An arginine stands out on this face of the DUF6504 domain-containing protein from unclassified Austwickia, its long, positively charged side chain set among strands rich in valine. This protein is the target, and the binder is a 122-residue nanobody, numbered sequentially along its chain. Every structure and every verdict on binding here comes from computation, not experiment.

Target sequence: MRCMNEPIAVVLDEDVPVAFTWRGRSYVVREVLDHWRERRAWWRTALEAGDLVAEDLEERVWRVAASPGRALATGVYDLGRSRAWRLVRIAD

Starting nanobody: QVQLVESGGGSAQPGGSLRLSCAVSGSIDSITIMGWFRQAPGKQRELVARIFPQDGETNYADSVKGRFTISRDNGWNTVYLQSNSLKPEDSAVYYCNVFDINIAEGRLYKYWGQGTQVTVSS

Predicted complex (target, then binder):
């Protein structure tokens, strides 16, 4: 798993990710593999936002199998949601 | 707007085949996932097959794997379901379905056809 911390745009079907855009490329979710909650590093959130609320301490992570198409292989991506969506990790 | 018209339903004997077609018209915004669902009387609507837009990867319900094949034409104007080795349990109304993912809006739009009846005699 490669650790990331990059913003993404996510399309939802009743709160479940079905597509996302990362670095200008669209990915279609083929399967949701798992979802769980993680604690965020509170010091990073406080430094960036200037304040700290409970929602900033946790994010819901969705592990998805997704593909950008063009015969590229389906990859595994961890999509994290707090106030915004971020790409958290990529499986190698 | 996207409009869907199914055809190709009808009656079959057990072991027979039918080819369902779904004509898709209207504007497709960005990413479309196309599929077939079915609903038998007194049962919930269930997924039969789905085809993904980017490389044509497919998903099938376990009950139809190896018997049904979903495909599409080059222009995304028609999606097909080739239904082989039909069983009485396959009798249902079959619905074409499109998930149209609009990336710019961040929205998913779902479209359904009116349905076509498939009846497999027992």
């Amino acid at each position: 798993m490669r650790c990331m911390n990059e913003p993404i745009a996510v399309v939802l079907d009743e709160d479940v990710p079905v597509a996302f855009t990362w670095r200008g490329r669209s990915y279609v979710v083929r399967e949701v593999l798992d979802h769980w909650r993680e604690r965020r590093a509170w010091w990073r959130t406080a430094l960036e936002a200037g304040d700290l609320v409970a929602e900033d301490l946790e994010e819901r992570v969705w592990r998805v199998a997704a593909s950008p198409g063009r015969a590229l292989a389906t990859g595994v991506y961890d999509l994290g949601r707090s106030r915004a969506w971020r790409l958290v990790r990529i499986a190698d | 707007q996207v409009q869907l018209v199914e055809s190709g339903g009808g009656s079959a004997q057990p072991g027979g085949s039918l080819r369902l077609s779904c004509a898709v018209s209207g504007s497709i915004d960005s990413i479309t996932i196309m599929g077939w669902f079915r609903q038998a009387p007194g049962k919930q609507r269930e997924l039969v097959a789905r085809i993904f837009p980017q490389d044509g990867e497919t998903n099938y319900a376990d009950s139809v794997k190896g018997r049904f094949t979903i495909s599409r034409d080059n222009g995304w104007n028609t999606v097909y379901l080739q239904s082989n080795s039909l069983k009485p349990e396959d009798s249902a109304v079959y619905y074409c379905n499109v998930f149209d993912i609009n990336i710019a809006e961040g929205r998913l739009y779902k479209y359904w056809g009116q349905g076509t009846q498939v009846t497999v005699s027992s």

In the starting model, the binder's CDR1 and CDR2 loops lie around target Val28 and Arg30, while CDR3 reaches target Val11, Asp13, Ala19 and Ser26. Each mutant carries one or more substitutions in the binder and is compared with the baseline, the best design so far.

Q: Is predicted binding diminished in the F52Y, D55E, L108Y mutant?

A: Yes, diminished. In the baseline, Phe52 packs against target Val28 and Arg30, Asp55 forms a salt bridge with that arginine, and Leu108 rests on target Asp13. The substitutions are chemically mild, but each enlarges a side chain already in contact. The mutant has no reliable pose, so crowding is only a guess.

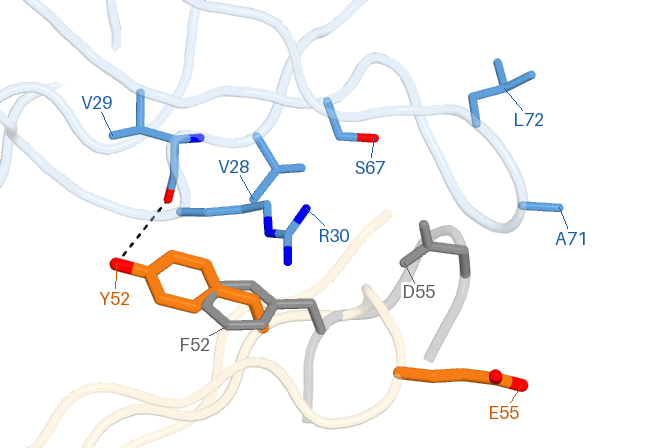
F52Y and D55E near target Val28, Arg30 and Ser67, with old side chains gray, new ones orange and target residues blue. These views use one predicted model apiece and draw its polar contacts as dashes; the description keeps to bonds found in a majority of the models.

Q: How does F52Y, Q54I, I103V compare with the baseline?

A: It probably underperforms. Besides altering Phe52, it replaces Gln54, which lies against target Gly69, and shortens Ile103, which meets target Ser26. Again the binder cannot be placed with confidence. Both mutants so far add a hydroxyl to the ring at 52, but neither tests it alone.

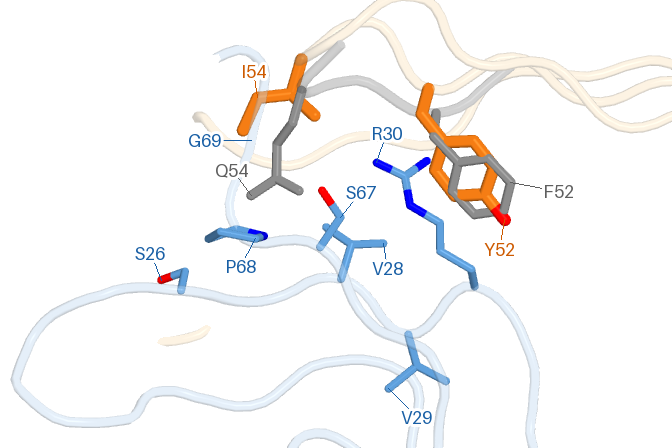
Q54I and F52Y beside target Val28, Arg30 and Gly69.

Q: What is the predicted effect of I31L on binding?

A: Positive, and strongly so. Leucine keeps isoleucine's contact with target Val28, and binder Pro53 now packs there too. Moving the side chain's branch away from the backbone may let the loops settle more snugly around this valine. I31L becomes the baseline.

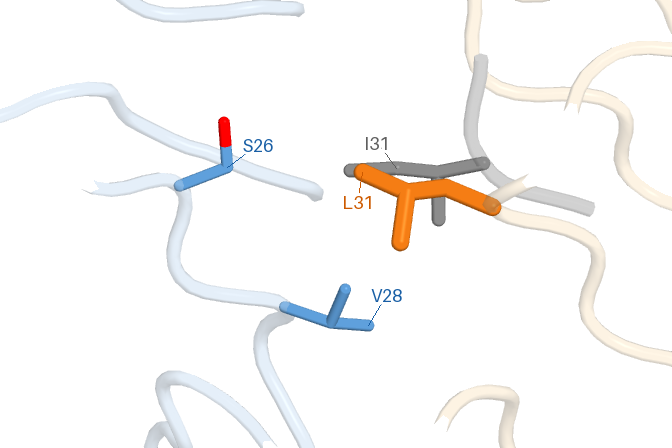
I31L next to target Ser26 and Val28.

Q: Does I101Y, I103F, G106S give better predicted affinity than the baseline?

A: No, far poorer, and the pose changes. Ile101 leaves target Val11 and Ala19 and, as tyrosine, meets target Ala54, Leu57 and Glu58. Phe103 lies along target Arg37 to Arg39 instead of Ser26. Ser106, like Tyr101, hydrogen-bonds to target Glu58. The rings may be too bulky for the original patch, and the new contacts apparently do not compensate.

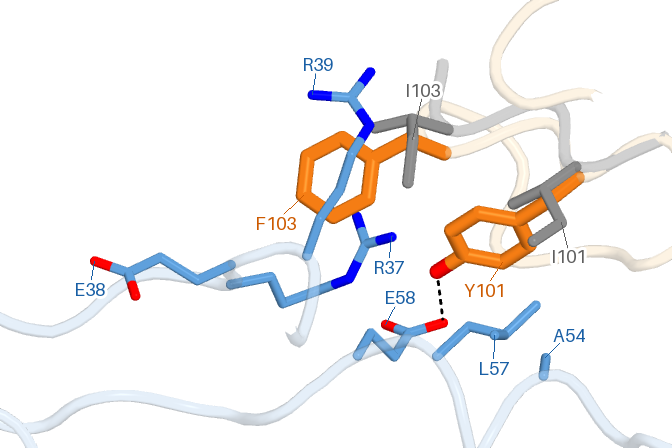
I101Y and I103F near target Arg37, Arg39, Leu57 and Glu58, with the old binder laid onto the new pose.

Q: How does L31M, F52K, D55E affect the computed thermodynamic favourability of binding?

A: It goes down sharply, and no dependable pose emerges. Methionine replaces the leucine on target Val28, and lysine puts a positive charge where Phe52 lay against target Arg30. Repulsion is plausible, though not isolated. Asp55 only grazes target Ser67, Gly69 and Leu72 in this baseline.

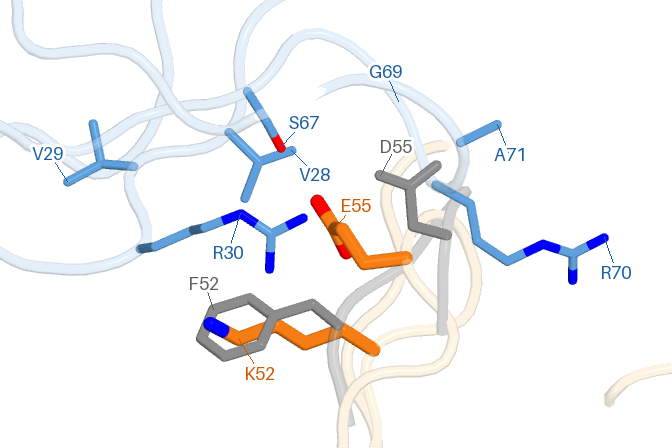
D55E and F52K around target Val28, Arg30 and Ser67.

Q: Is modelled binding diminished in the F99L, G106N, R107G mutant?

A: Yes, greatly. Position 99 loses its faint contact with target Asp13, while 106 and 107 still only brush target Val11. Ile103 even gains packing on target Val11 and Ala19, and Lys110 a salt bridge with target Glu14. The contacts do not explain the decline.

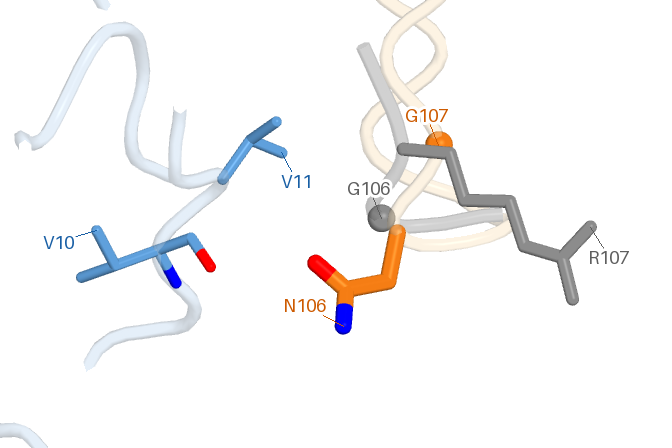
G106N and R107G beside target Val10 and Val11.

Q: How does T58E, N102Y, K110Y measure up against the baseline?

A: It probably underperforms by a wide margin, and its placement is uncertain. Thr58 has no lasting contact and Asn102 just skims target Val11, but Lys110 forms a salt bridge with target Asp13. Uncharged tyrosine cannot supply that pairing, which makes K110Y a reasonable suspect.

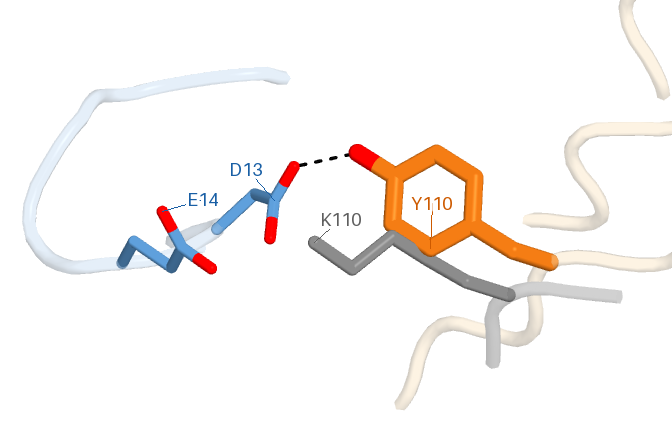
K110Y near target Asp13 and Glu14.

Q: What is the expected effect of F99W, R107I, L108D on binding?

A: Strongly negative, with no trustworthy pose. Leu108 packs against target Asp13, so aspartate there would bring like charges together. The mutant also enlarges Phe99, at the edge of the same target residue, and removes the positive charge of Arg107. Any of these could contribute.

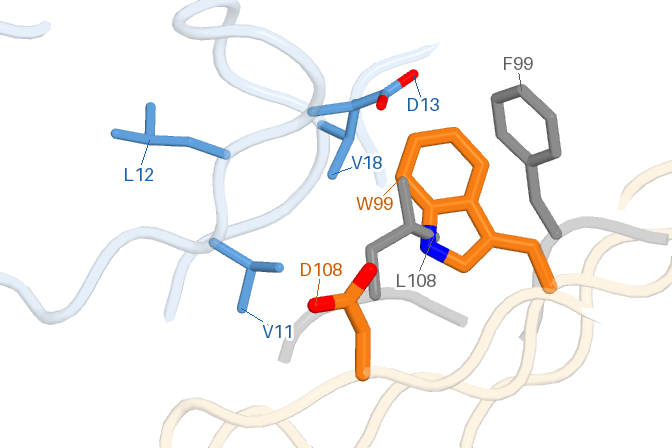
F99W and L108D near target Val11, Asp13 and Val18.

Q: Does P53L, D55H, F99H improve on the baseline's predicted affinity?

A: No, affinity is expected to be much poorer. Pro53 packs on target Val28 and restrains the CDR2 backbone, whereas Asp55 and Phe99 make only glancing contacts. Losing a negative charge near target Arg30 may matter, but without a settled pose the cause stays open.

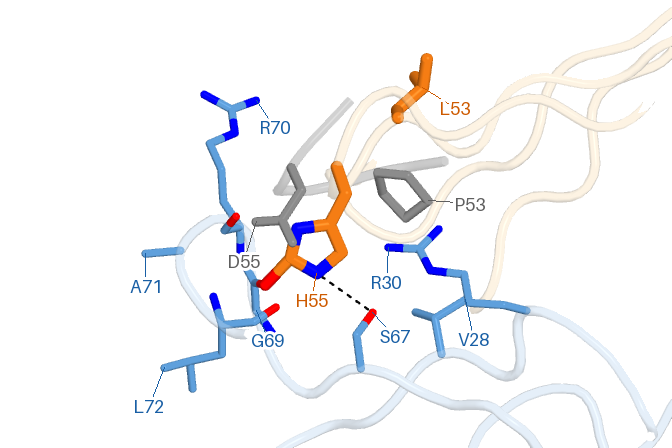
D55H and P53L around target Val28, Arg30 and Ser67.

Q: What happens to the computed favourability of binding with F52R, I103M, R107I?

A: It drops steeply, and the model finds no convincing pose. Arginine at 52 would face target Arg30, much as the earlier lysine would. Flexible methionine also replaces Ile103 on target Ser26, and isoleucine replaces Arg107 at the fringe of target Val11, so charge repulsion is just one candidate.

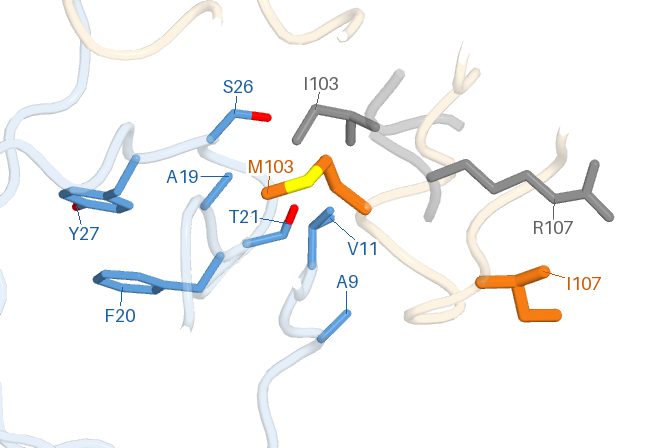
I103M and R107I near target Val11, Ala19 and Ser26.

Q: Is predicted binding diminished in the E57G mutant?

A: No, it is essentially undiminished. Glu57 both packs against target Arg30 and forms a salt bridge with it, and glycine hardly reaches it. Meanwhile Leu31 gains contact with target Ser26 and Pro53 leaves target Val28. The salt bridge appears dispensable, perhaps because water competes for both charges. The baseline is unchanged.

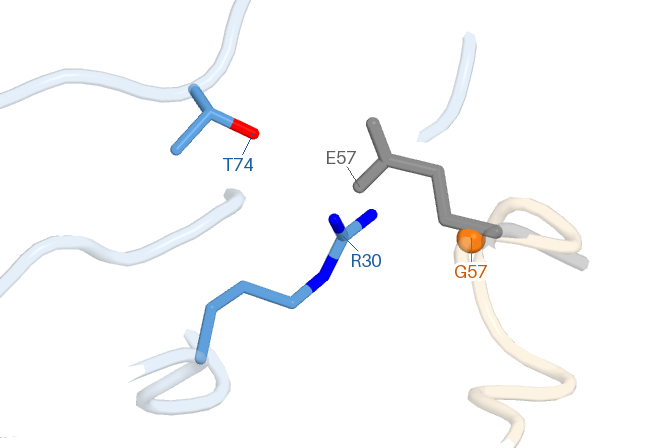
E57G beside target Arg30 and Thr74.

Q: How does Q54I fare against the baseline?

A: It probably underperforms. Gln54 hydrogen-bonds to the backbone of target Pro68 and packs on target Gly69. Isoleucine keeps the packing, but its side chain cannot make the bond. In this setting it seems to give up a polar contact for nothing in return.

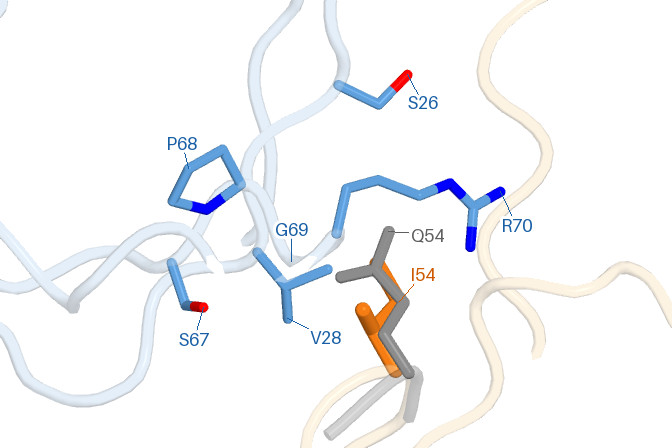
Q54I near target Ser67, Pro68 and Gly69.

Q: What is the predicted effect of F52D, D55S, F99T on binding?

A: Strongly negative, and the pose is unresolved. Aspartate at 52 might seem a natural partner for target Arg30, but it removes the broad ring that packs against it. The lightly touching Asp55 and Phe99 shrink too, so the loss cannot be assigned to one position.

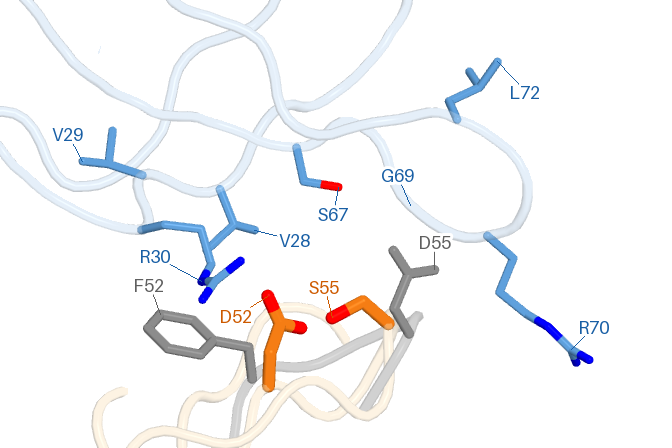
D55S and F52D near target Val28, Arg30 and Ser67, with the mutant laid onto the earlier design's pose.

Q: Does F52Y, I103D, L108I give better modelled affinity than the baseline?

A: No, far poorer, with no secure placement. The ring on target Arg30 again gains a hydroxyl, and the side chain on target Asp13 changes shape. Aspartate replaces Ile103 at target Ser26, and a charge may be costly so close to a largely nonpolar patch.

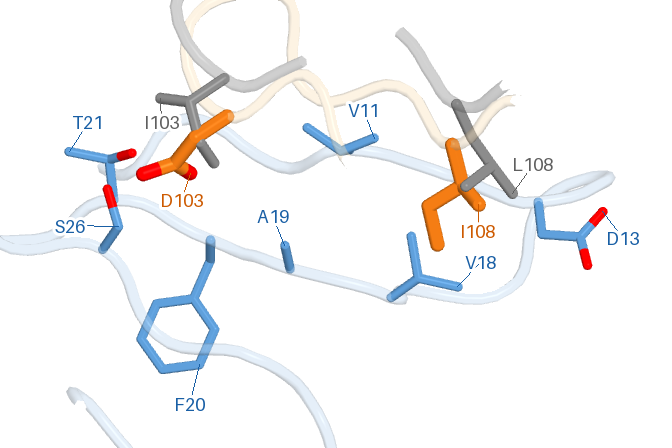
L108I and I103D near target Asp13, Ala19 and Ser26, with the mutant laid onto the earlier design's pose.

Q: How is the computed favourability of binding affected by F99L, N102S, G106W?

A: It goes down. Trp106 spreads over target Ala9, Val11 and Thr21, where glycine made scant contact. Asp55 gains a hydrogen bond to the backbone of target Ala71, and Lys110 a salt bridge with target Glu14. Ser102 still grazes target Val11, and Leu99 loses touch with the target. The added contacts leave the decline unexplained, though the earlier F99L mutant also fell short.

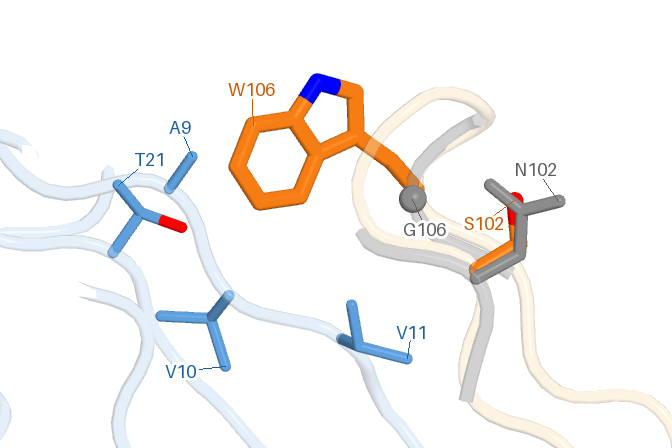
G106W and N102S beside target Ala9, Val11 and Thr21.

Q: Is predicted binding diminished in the E57G, G106A, K110H mutant?

A: Yes, severely, and no reliable pose remains. E57G was neutral alone, and G106A adds only a methyl near target Val11. Suspicion falls on K110H, since histidine is shorter than lysine and mostly uncharged, a poor partner for target Asp13.

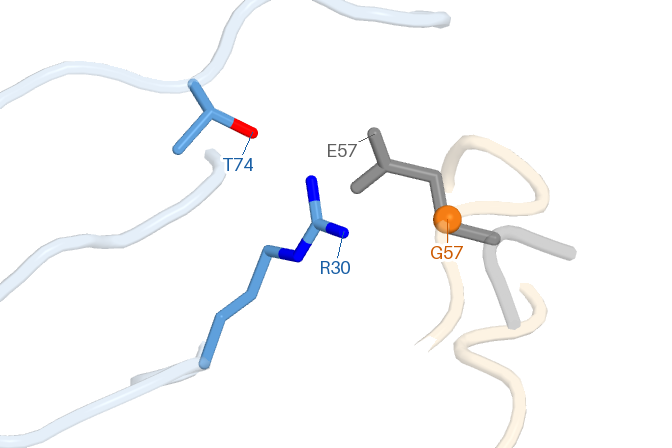
E57G with target Arg30 and Thr74.

Q: How does Q54I, E57G, G106A compare with the baseline?

A: It probably outperforms it. Ile54 gives up glutamine's hydrogen bond but now packs across target Val28, Ser67, Pro68 and Gly69. Asp55 hydrogen-bonds to target Ser67 and Ile101 reaches target Val28, while Pro53 and Ile103 lose their packing. Gly57 and Ala106 touch the target only lightly.

Q54I alone was unfavourable and E57G neutral, so context matters. Glycine may let CDR2 shift to seat the isoleucine, although G106A could also contribute. All three are carried forward. Their success also adds to the case against K110H, which accompanied two of them in the previous mutant.

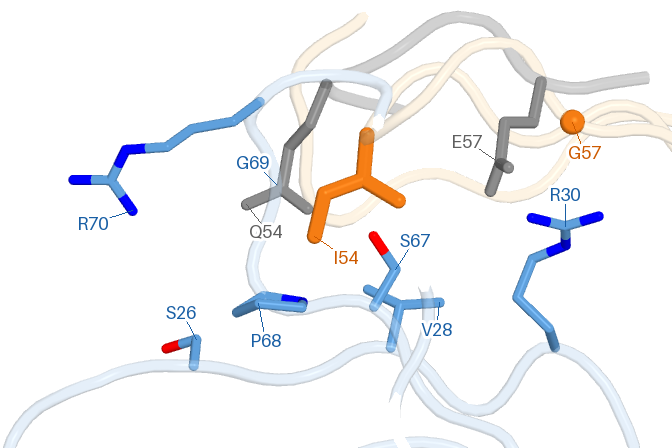
Q54I and E57G around target Val28, Arg30, Ser67, Pro68 and Gly69.

Q: What is the predicted effect of P53I, N59P, N102R on binding?

A: Positive. Position 53 has no steady contact before or after, 59 still skims target Arg30, and 102 still skims target Val11. Elsewhere, Leu31 regains packing on target Val28 as Ile101 gives it up. These contacts do not account for the gain, which might come from altered loop shape. All three substitutions are kept.

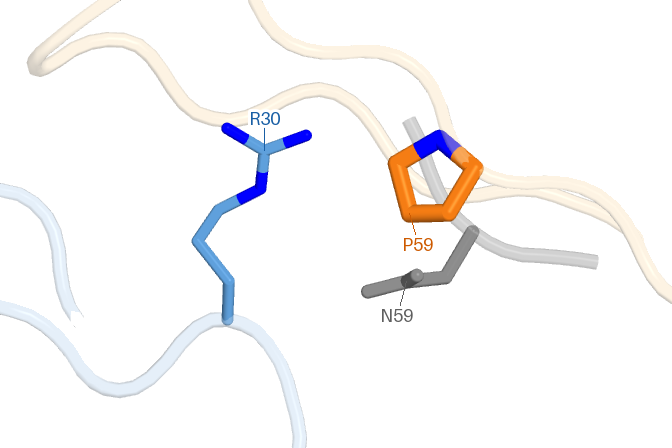
N59P beside target Arg30.

This last mutant is the best design overall, with a confidently modelled interface and far better predicted binding than the start. It carries I31L, P53I, Q54I, E57G, N59P, N102R and G106A.

Final nanobody: QVQLVESGGGSAQPGGSLRLSCAVSGSIDSLTIMGWFRQAPGKQRELVARIFIIDGGTPYADSVKGRFTISRDNGWNTVYLQSNSLKPEDSAVYYCNVFDIRIAEARLYKYWGQGTQVTVSS

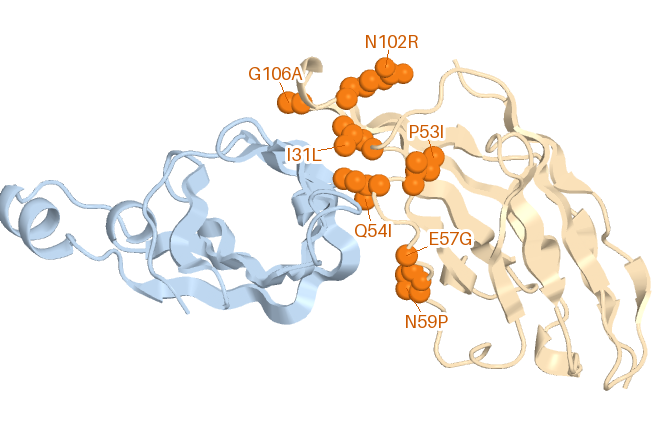
The final complex, with the target pale blue, the binder pale orange and side chains that differ from the start as orange spheres.

The predictions favour a nonpolar cluster around target Val28, supplied by binder Leu31, Ile33, Phe52 and Ile54. Leucine at 31 is the only substitution that helps when tested alone. Ile54 also covers target Ser67 to Gly69 and makes a backbone hydrogen bond with target Arg70, but it is favoured only alongside Gly57 and Ala106. Target Arg30 is met by the ring of Phe52 and the negative charge of Asp55, which also hydrogen-bonds to target Ser67, while an acid at 57 appears optional. Binder Arg72 lies close to target Arg70, a possible repulsion that remains untested.

In CDR3, the predictions favour branched aliphatic side chains, with Ile101 on target Val11 and Ala19, Ile103 on target Ser26 and Leu108 on target Asp13. They also favour a positive charge, Lys110, paired with that aspartate. They count against replacing Phe52, Phe99 or Lys110, putting rings at 101 and 103, and placing like charges beside target Arg30 or Asp13, though each of these cautions rests on mutants with several substitutions.